Refining a nanobody against a Nocardioides DUF7674 protein

The starting design is a nanobody with no settled place on its target, a DUF7674 domain-containing protein from Nocardioides, so none of its initial contacts can be trusted. All structures and binding outcomes here are computed, and none has been measured.

Target sequence: MSAEEFTRFAARLAAITSAVGDALEADGEERAPDMEVPVLWMSALGHAVAAVLPTLSEHTQRAVLDLVEDGMASGGELLRTAVATGLLEALAHDMDRSRVPRDLVEPLLGAQSRAYLRAWDEFTLGEPSP

Starting nanobody: QVQLVESGGGLVQAGGSLRLSCAASGYTSSIEPIGWFRQAPGKEREGVAAMLDFLGVDLYADSVKGRFTISRDKGKNTVYLQMDSLKPEDTATYYCAAGALPGGRLNFDQWGQGTQVTVSS

This is the structural model for those sequences.
């Protein structure tokens, strides 16, 4: 059940672009979900997304972040946790380190991804004005 | 009128543990979202942990992941921060904060007075 959700997520990502999986492998990580450490695999995936997102077309950028949003909105508990605390937190770290432009990422986020990253900013970088 | 009162701070040796409590009074409903923040001398205030119930996850600063755990006793309207494997770098004033906007967004507009945690070598 959970493994099927992760495999489906990975397959949908690969159908959008091979670039993320290529970056993941270049860092020595598995393309296939590691169900022994799913949050860590999803964190590695988040760093890979951050690394390649600036090189993708606008259409592909949006498709990738829309898939992430679907994971947040429609995923089971384990998938949601891995997307939030793994992928999105990795993305937040890479924005904080200027590895990916914040102005690029923020317009692409769906509602639940945006809510999580806003909570991350309010929590880690100080409280933004409402 | 809502008040948040922190307790459980103190002096502890490195490697030790403390449990902070945040008691809410004056509440007639849930105190969500709620979180812990800290401020060390000469540093900006930083988030430590928060409960994001609308997303079904808890949020932690990287510096405390695996060592700190946020939890709640909803029957007492009390939130806890269990702090294990404490380091001198954890020395700070710790604040409990609460508040929400529609949609579960964090809007920490209610703050406690703070409790001091000092971790010695």
């Amino acid at each position: 059940m959970s493994a099927e959700e992760f495999t489906r997520f990975a397959a949908r990502l690969a159908a959008i672009t091979s670039a993320v999986g290529d970056a993941l492998e270049a860092d020595g990580e598995e393309r296939a979900p590691d169900m022994e450490v799913p949050v860590l695999w999803m964190s590695a995936l988040g760093h890979a997304v951050a690394a390649v997102l600036p090189t993708l077309s606008e259409h592909t950028q949006r498709a990738v972040l829309d898939l992430v949003e679907d994971g947040m909105a429609s995923g089971g508990e384990l998938l949601r946790t891995a997307v939030a605390t793994g992928l999105l937190e990795a993305l937040a770290h890479d924005m904080d380190r200027s590895r990916v432009p914040r102005d690029l990422v923020e317009p692409l986020l769906g509602a639940q991804s945006r809510a999580y990253l806003r909570a991350w900013d309010e929590f880690t970088l100080g409280e933004p004005s409402p | 009128q809502v008040q948040l009162v922190e307790s459980g701070g103190g002096l502890v040796q490195a490697g030790g543990s403390l449990r902070l409590s945040c008691a809410a009074s004056g509440y007639t409903s849930s105190i969500e979202p709620i979180g812990w923040f800290r401020q060390a001398p000469g540093k900006e205030r930083e988030g430590v942990a928060a409960m994001l119930d609308f997303l079904g996850v808890d949020l932690y600063a990287d510096s405390v992941k695996g060592r700190f755990t946020i939890s709640r006793d909803k029957g007492k309207n009390t939130v806890y921060l269990q702090m294990d494997s404490l380091k001198p770098e954890d020395t700070a004033t710790y604040y409990c904060a609460a508040g929400a906007l529609p949609g579960g967004r964090l809007n920490f507009d209610q703050w406690g007075q703070g409790t001091q945690v000092t971790v010695s070598s």

Numbering runs sequentially along each chain and follows no antibody scheme. Each step mutates the running best nanobody, which at first is the starting design.

The first step combines L55->Y in CDR2 with L106->F and N107->V in CDR3. Following these mutations, predicted binding is reduced. Two leucines become aromatic and a polar amide becomes hydrophobic, but the nanobody has no reliable placement before or after, so contacts cannot explain the loss. The starting design stays.

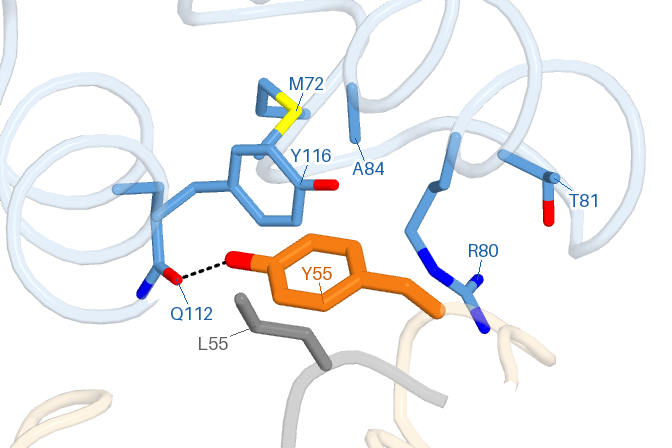
L55->Y near target M72, R80, Q112 and Y116, with the old side chain gray, the new one orange and target residues blue. Each close-up shows one of several predicted models, with close polar atoms joined by dashes; the text counts only contacts that most of the models share.

Carrying L52->F and L59->N, both in CDR2, the nanobody is predicted to be a weaker binder than the running best. One position gains a ring and the other turns polar. The complex remains uncertain, neither mutation can be singled out, and both are dropped.

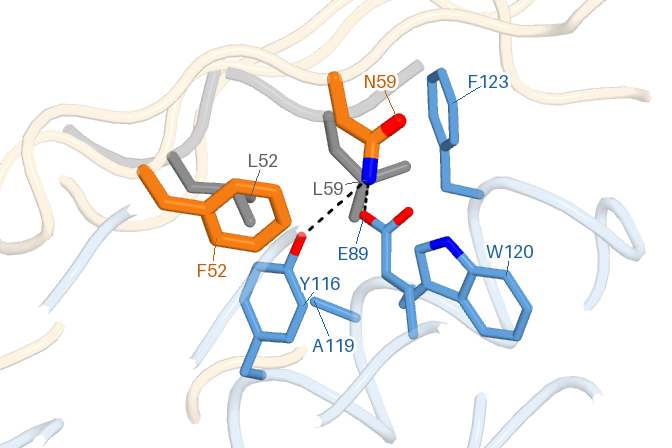
L59->N and L52->F with target E89, Y116, A119, W120 and F123.

Pairing L55->N in CDR2 with L101->I in CDR3 is expected to be detrimental to binding. Asparagine offers less nonpolar surface than leucine, while isoleucine moves a branch closer to the backbone. There is still no dependable interface to inspect, and the pair is discarded.

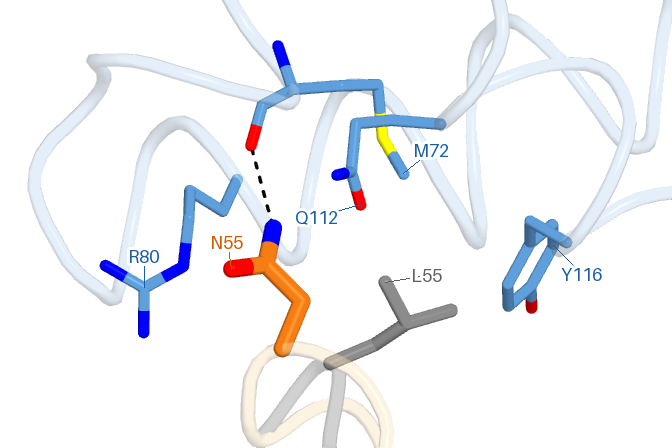
L55->N with target M72, R80, Q112 and Y116.

Following L106->I alone, computed binding is essentially unaltered. This CDR3 mutation preserves size and hydrophobicity and leaves the placement unresolved. The starting design remains the running best.

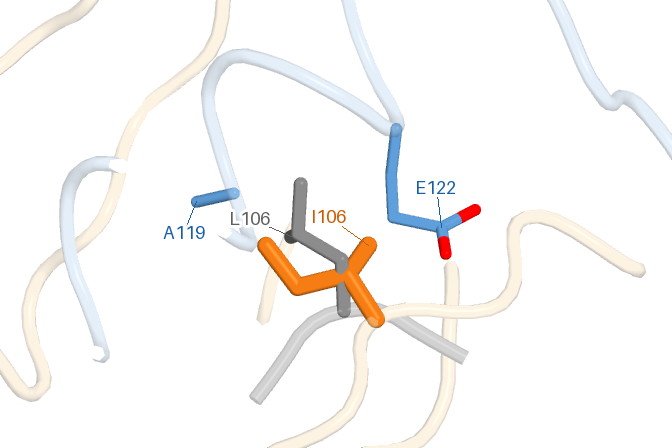
L106->I with target A119 and E122.

With L59->F in CDR2 and L101->I and D109->L in CDR3, the nanobody is modelled as a weaker binder. Adding a ring and trading a charge for hydrocarbon does not settle it on the target. The cause of the loss is unclear, and none of the three is kept.

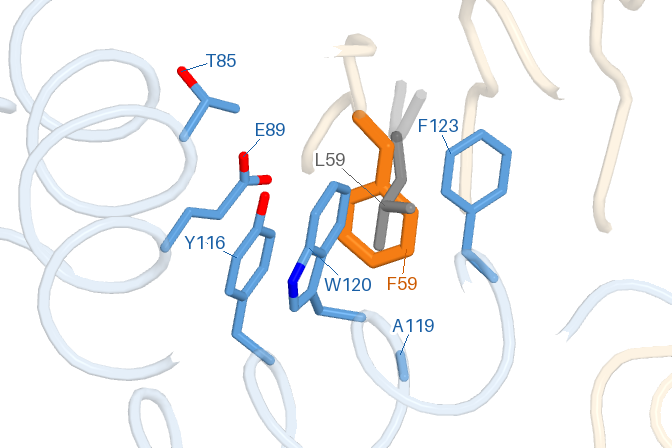
L59->F with target Y116, A119, W120 and F123.

L55->W in CDR2 is predicted to be beneficial for binding, and the nanobody now takes up a defined position. Its W55 lies against target M72, R80, A84, Q112 and Y116, hydrogen-bonds to the backbone of M72, and uses its own backbone to bond to target T81. The indole offers a broad nonpolar face together with a hydrogen-bond donor, which plausibly lets it span these helical segments. Tyrosine and asparagine gave no such anchoring, though each came with other mutations. This design becomes the running best.

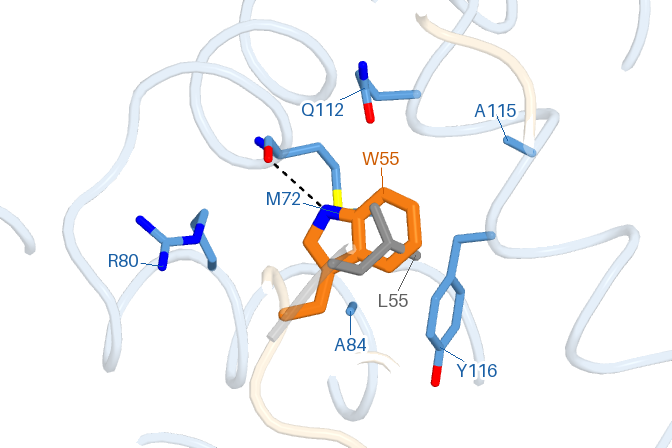
L55->W with target M72, R80, A84, Q112, A115 and Y116.

After F54->K in CDR2 and L101->F in CDR3, predicted binding is reduced. In the running best, binder F54 rests against target A73 and R80 and makes a backbone hydrogen bond to R80, while binder L101 has no persistent partner. The variant loses its defined placement. A lysine beside that arginine could be repelled, but the two mutations are not separated. Both are dropped.

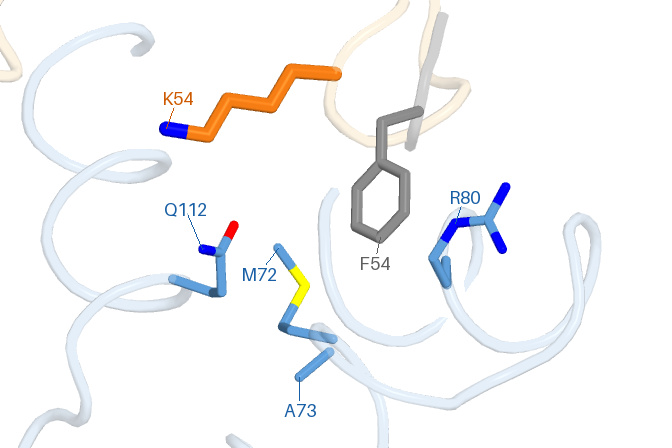
F54->K with target M72, A73, R80 and Q112.

Carrying F108->L in CDR3, the nanobody is expected to be a stronger binder than the running best. The phenylalanine only grazes target F123, and the leucine has no consistent contact, but elsewhere binder L52 gains one with target A119. The benefit therefore looks indirect, perhaps because a smaller side chain lets the surfaces settle together. L108 is carried forward with W55.

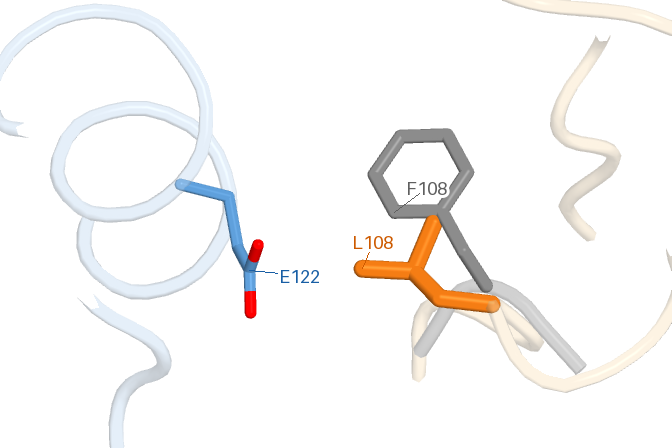
F108->L with target E122, the old binder laid onto the new pose.

V57->L in CDR2 is predicted to be severely detrimental. The valine sits against target T85 and Y116, whereas with leucine the complex can no longer be placed reliably. Binder W55 also leans on Y116, so the longer side chain may be hard to fit among these neighbours as they stand. The running best keeps its valine.

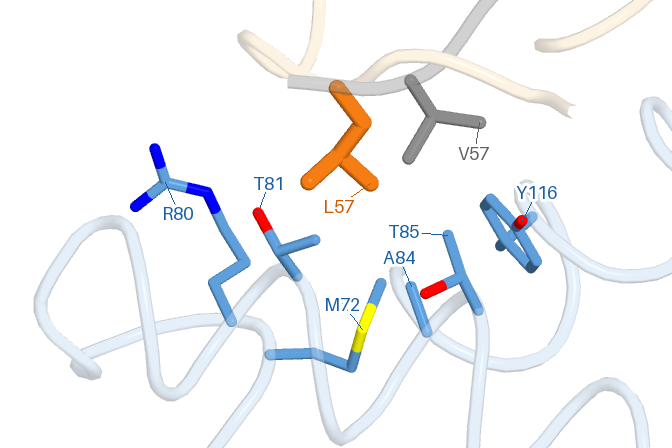
V57->L with target T81, A84, T85 and Y116.

Following W55->I and V57->P together, modelled binding is sharply reduced. The tryptophan's network around target M72 and the valine's contacts with target T85 and Y116 give way to an undefined interface. Isoleucine lacks both the ring and its donor, and proline constrains the loop and removes a backbone NH. Either could be responsible, and neither is kept.

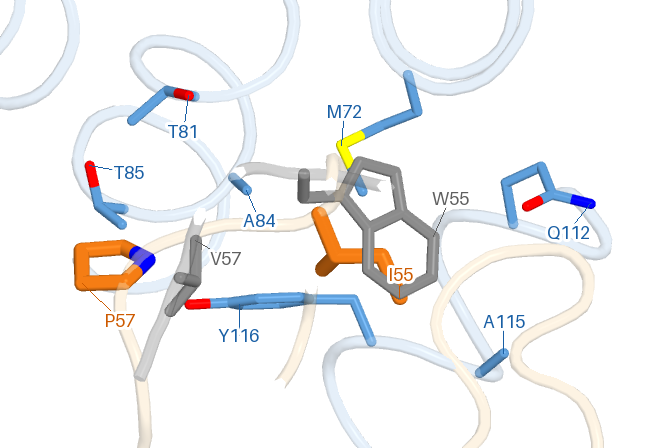
W55->I and V57->P with target M72, T85, Q112 and Y116, the variant laid onto the earlier design's pose.

With only W55->F, the nanobody is predicted to be a far weaker binder. Phenylalanine is still aromatic, but it is smaller and cannot donate the hydrogen bond to the backbone of target M72, and the placement again becomes uncertain. This suggests that the site needs the indole's size, its NH, or both. W55 stays.

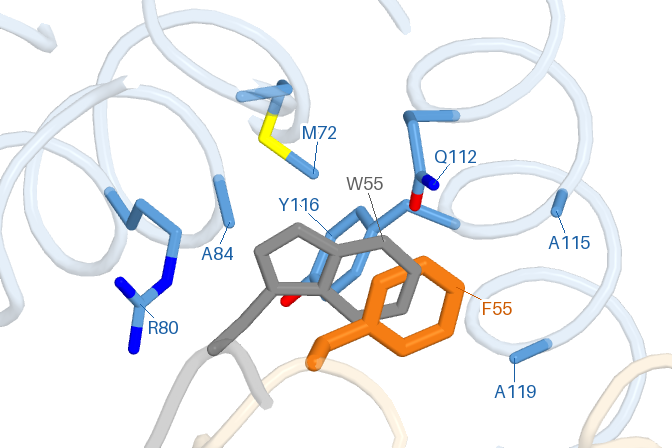
W55->F with target M72, R80, A84, Q112 and Y116.

Combining V57->L with L59->M in CDR2 is expected to be highly beneficial for binding. The nanobody shifts on the target. Its residue 57 exchanges target T85 for T81 while keeping Y116, and its residue 59 keeps target A119, W120 and F123 while exchanging T124 for Y116. Binder G47, in the framework, gains a backbone-to-backbone hydrogen bond with target F123, and binder W55 gains a hydrogen bond to target Q112 and another from its backbone to R80. In return, binder L52 lets go of target Y116 and A119, and binder F54 of target A73.

V57->L alone fares badly on this same background, so methionine makes the difference between the two variants. Its flexible, unbranched chain may mould to the target's aromatic rings and permit a position that accommodates the leucine. Methionine is not tried alone, so whether the leucine helps is unknown. Both enter the running best.

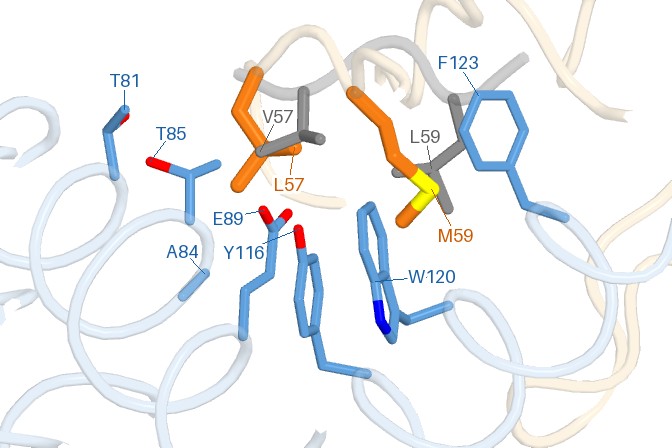
L59->M and V57->L with target T81, T85, Y116, W120 and F123.

Following P102->L in CDR3, predicted binding is about the same. Neither residue makes lasting contact with the target, and the proline's rigidity appears to matter little here. The running best is unchanged.

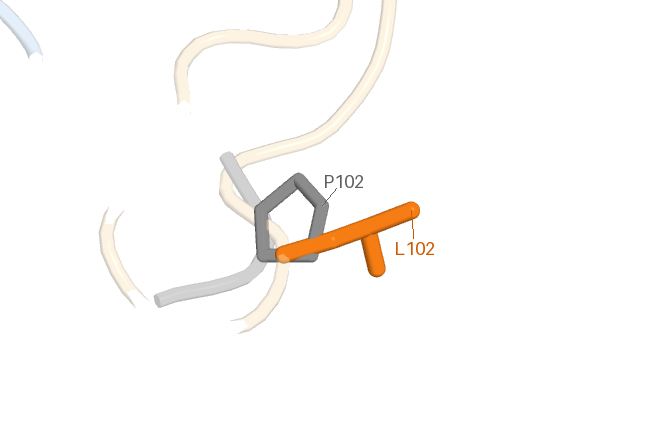
P102->L, with no target residue close enough to be drawn.

Carrying G104->D in CDR3, the nanobody is computed to be a much weaker binder. The glycine makes a backbone-to-backbone hydrogen bond with target A119, and the aspartate variant has no dependable placement. Such a close approach probably leaves little room for a side chain, or needs a loop conformation that glycine adopts most easily. G104 is retained.

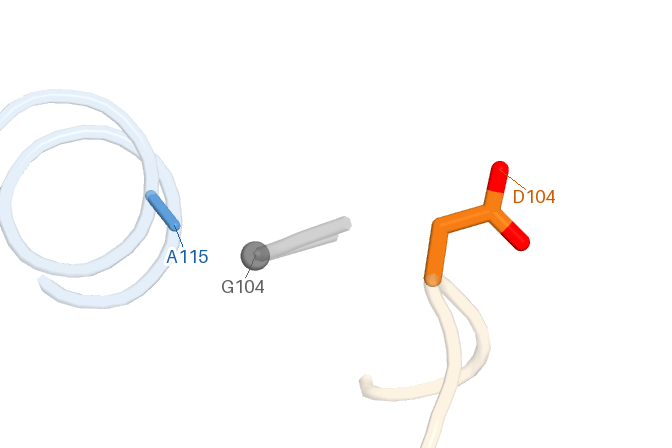
G104->D with target A115, the variant laid onto the earlier design's pose.

L106->I, now made on the current running best, is predicted to be detrimental. The backbone hydrogen bond to target E122 and the contact with F123 survive, but the side chain now lies against target A119 instead of E122. Branching nearer the backbone may fit this helix less well, a difference that could have gone unnoticed when the starting design had no settled interface. Leucine stays.

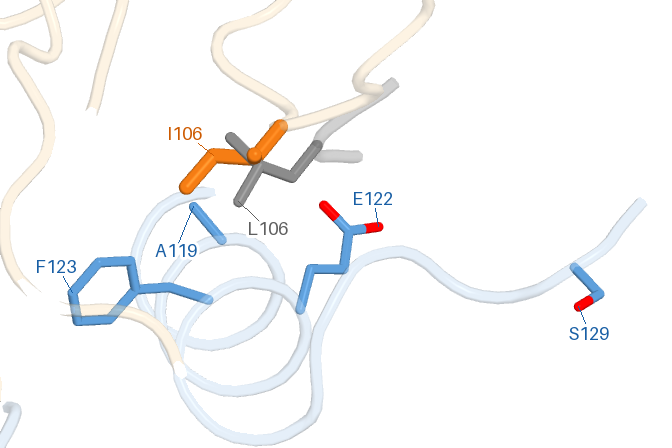
L106->I with target A119, E122, F123 and S129.

Following P33->V in CDR1 with A100->S and R105->K in CDR3, modelled binding is enhanced. Binder positions 33 and 100 have no regular target partner before or after. Binder R105 touches target R118, bringing two positive charges close, and lysine keeps the contact without that close approach of charges. Reduced repulsion is a reasonable explanation, although lysine is also positive and the other mutations may help shape the loops. All three are carried forward.

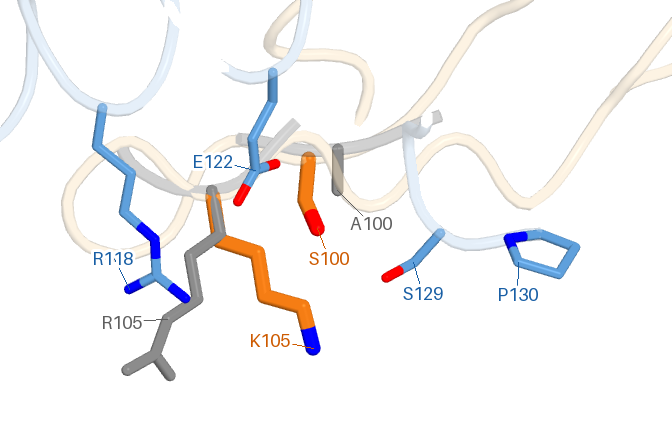
R105->K and A100->S with target R118, E122, S129 and P130.

With F54->L in CDR2 and G104->R and L108->P in CDR3, the nanobody is predicted to be a far weaker binder. Its residue 54 now only brushes target Q112, and its residue 108 loses the contact that leucine has by now made with target P128. Binder R104 gives up the glycine's bond to target A119 for a glancing touch on E122. Nearby, binder K105 loses target R118, and binder L106 loses both its packing and its hydrogen bond with target E122. This fits a need for glycine at 104, but the blame cannot be assigned to one mutation. All are dropped.

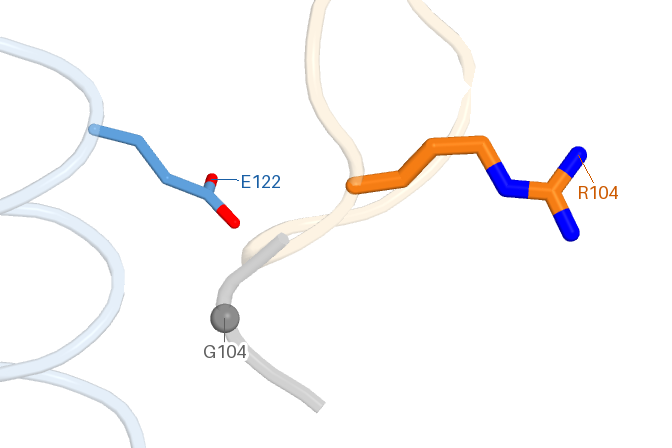
G104->R with target E122, the old binder laid onto the new pose.

The best design overall carries P33->V, L55->W, V57->L, L59->M, A100->S, R105->K and F108->L. It is predicted to bind far better than the start, with a confidently modelled interface.

Final nanobody: QVQLVESGGGLVQAGGSLRLSCAASGYTSSIEVIGWFRQAPGKEREGVAAMLDFWGLDMYADSVKGRFTISRDKGKNTVYLQMDSLKPEDTATYYCAAGSLPGGKLNLDQWGQGTQVTVSS

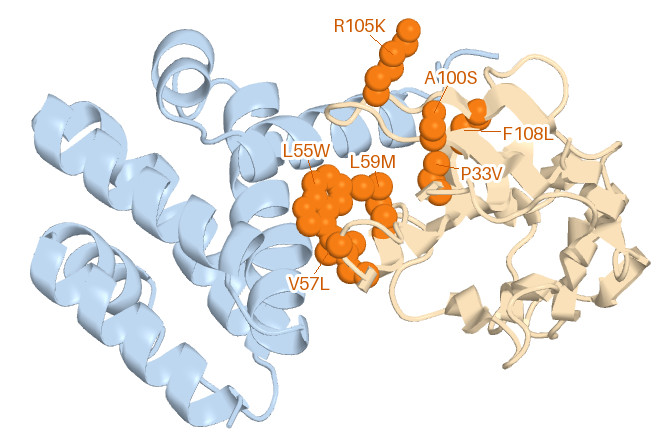
The whole final complex, with the target pale blue, the binder pale orange and side chains that differ from the start as orange spheres.

On this largely helical surface, the predictions favor a CDR2 anchored by tryptophan at 55, which in the final complex lies against target M72, R80, A115 and Y116 and hydrogen-bonds to R80 and Q112. They favor flexible methionine at binder 59 against target Y116, A119, W120 and F123, paired with leucine at 57. Binder L52 and L57 also meet target Y116, and binder F54 meets target Q112. In CDR3 they favor glycine at 104 for its backbone bond to target A119, and leucine at 106 and 108 near target P128. Lysine at binder 105, beside target R118, is supported only as part of a group.

The unmutated framework takes part too. Binder F37, G47 and A50 gather around target F123, binder K65 forms a salt bridge with target E89, and binder D62 hydrogen-bonds to target H93 despite lying near the like charge of E89.

The predictions argue against a smaller ring at binder 55, a side chain at 104, isoleucine at 106 and phenylalanine at 108, and more tentatively against positive charges close to target R80 or R118. They favor leucine at binder 57 only alongside methionine at 59, so these two positions are best chosen together.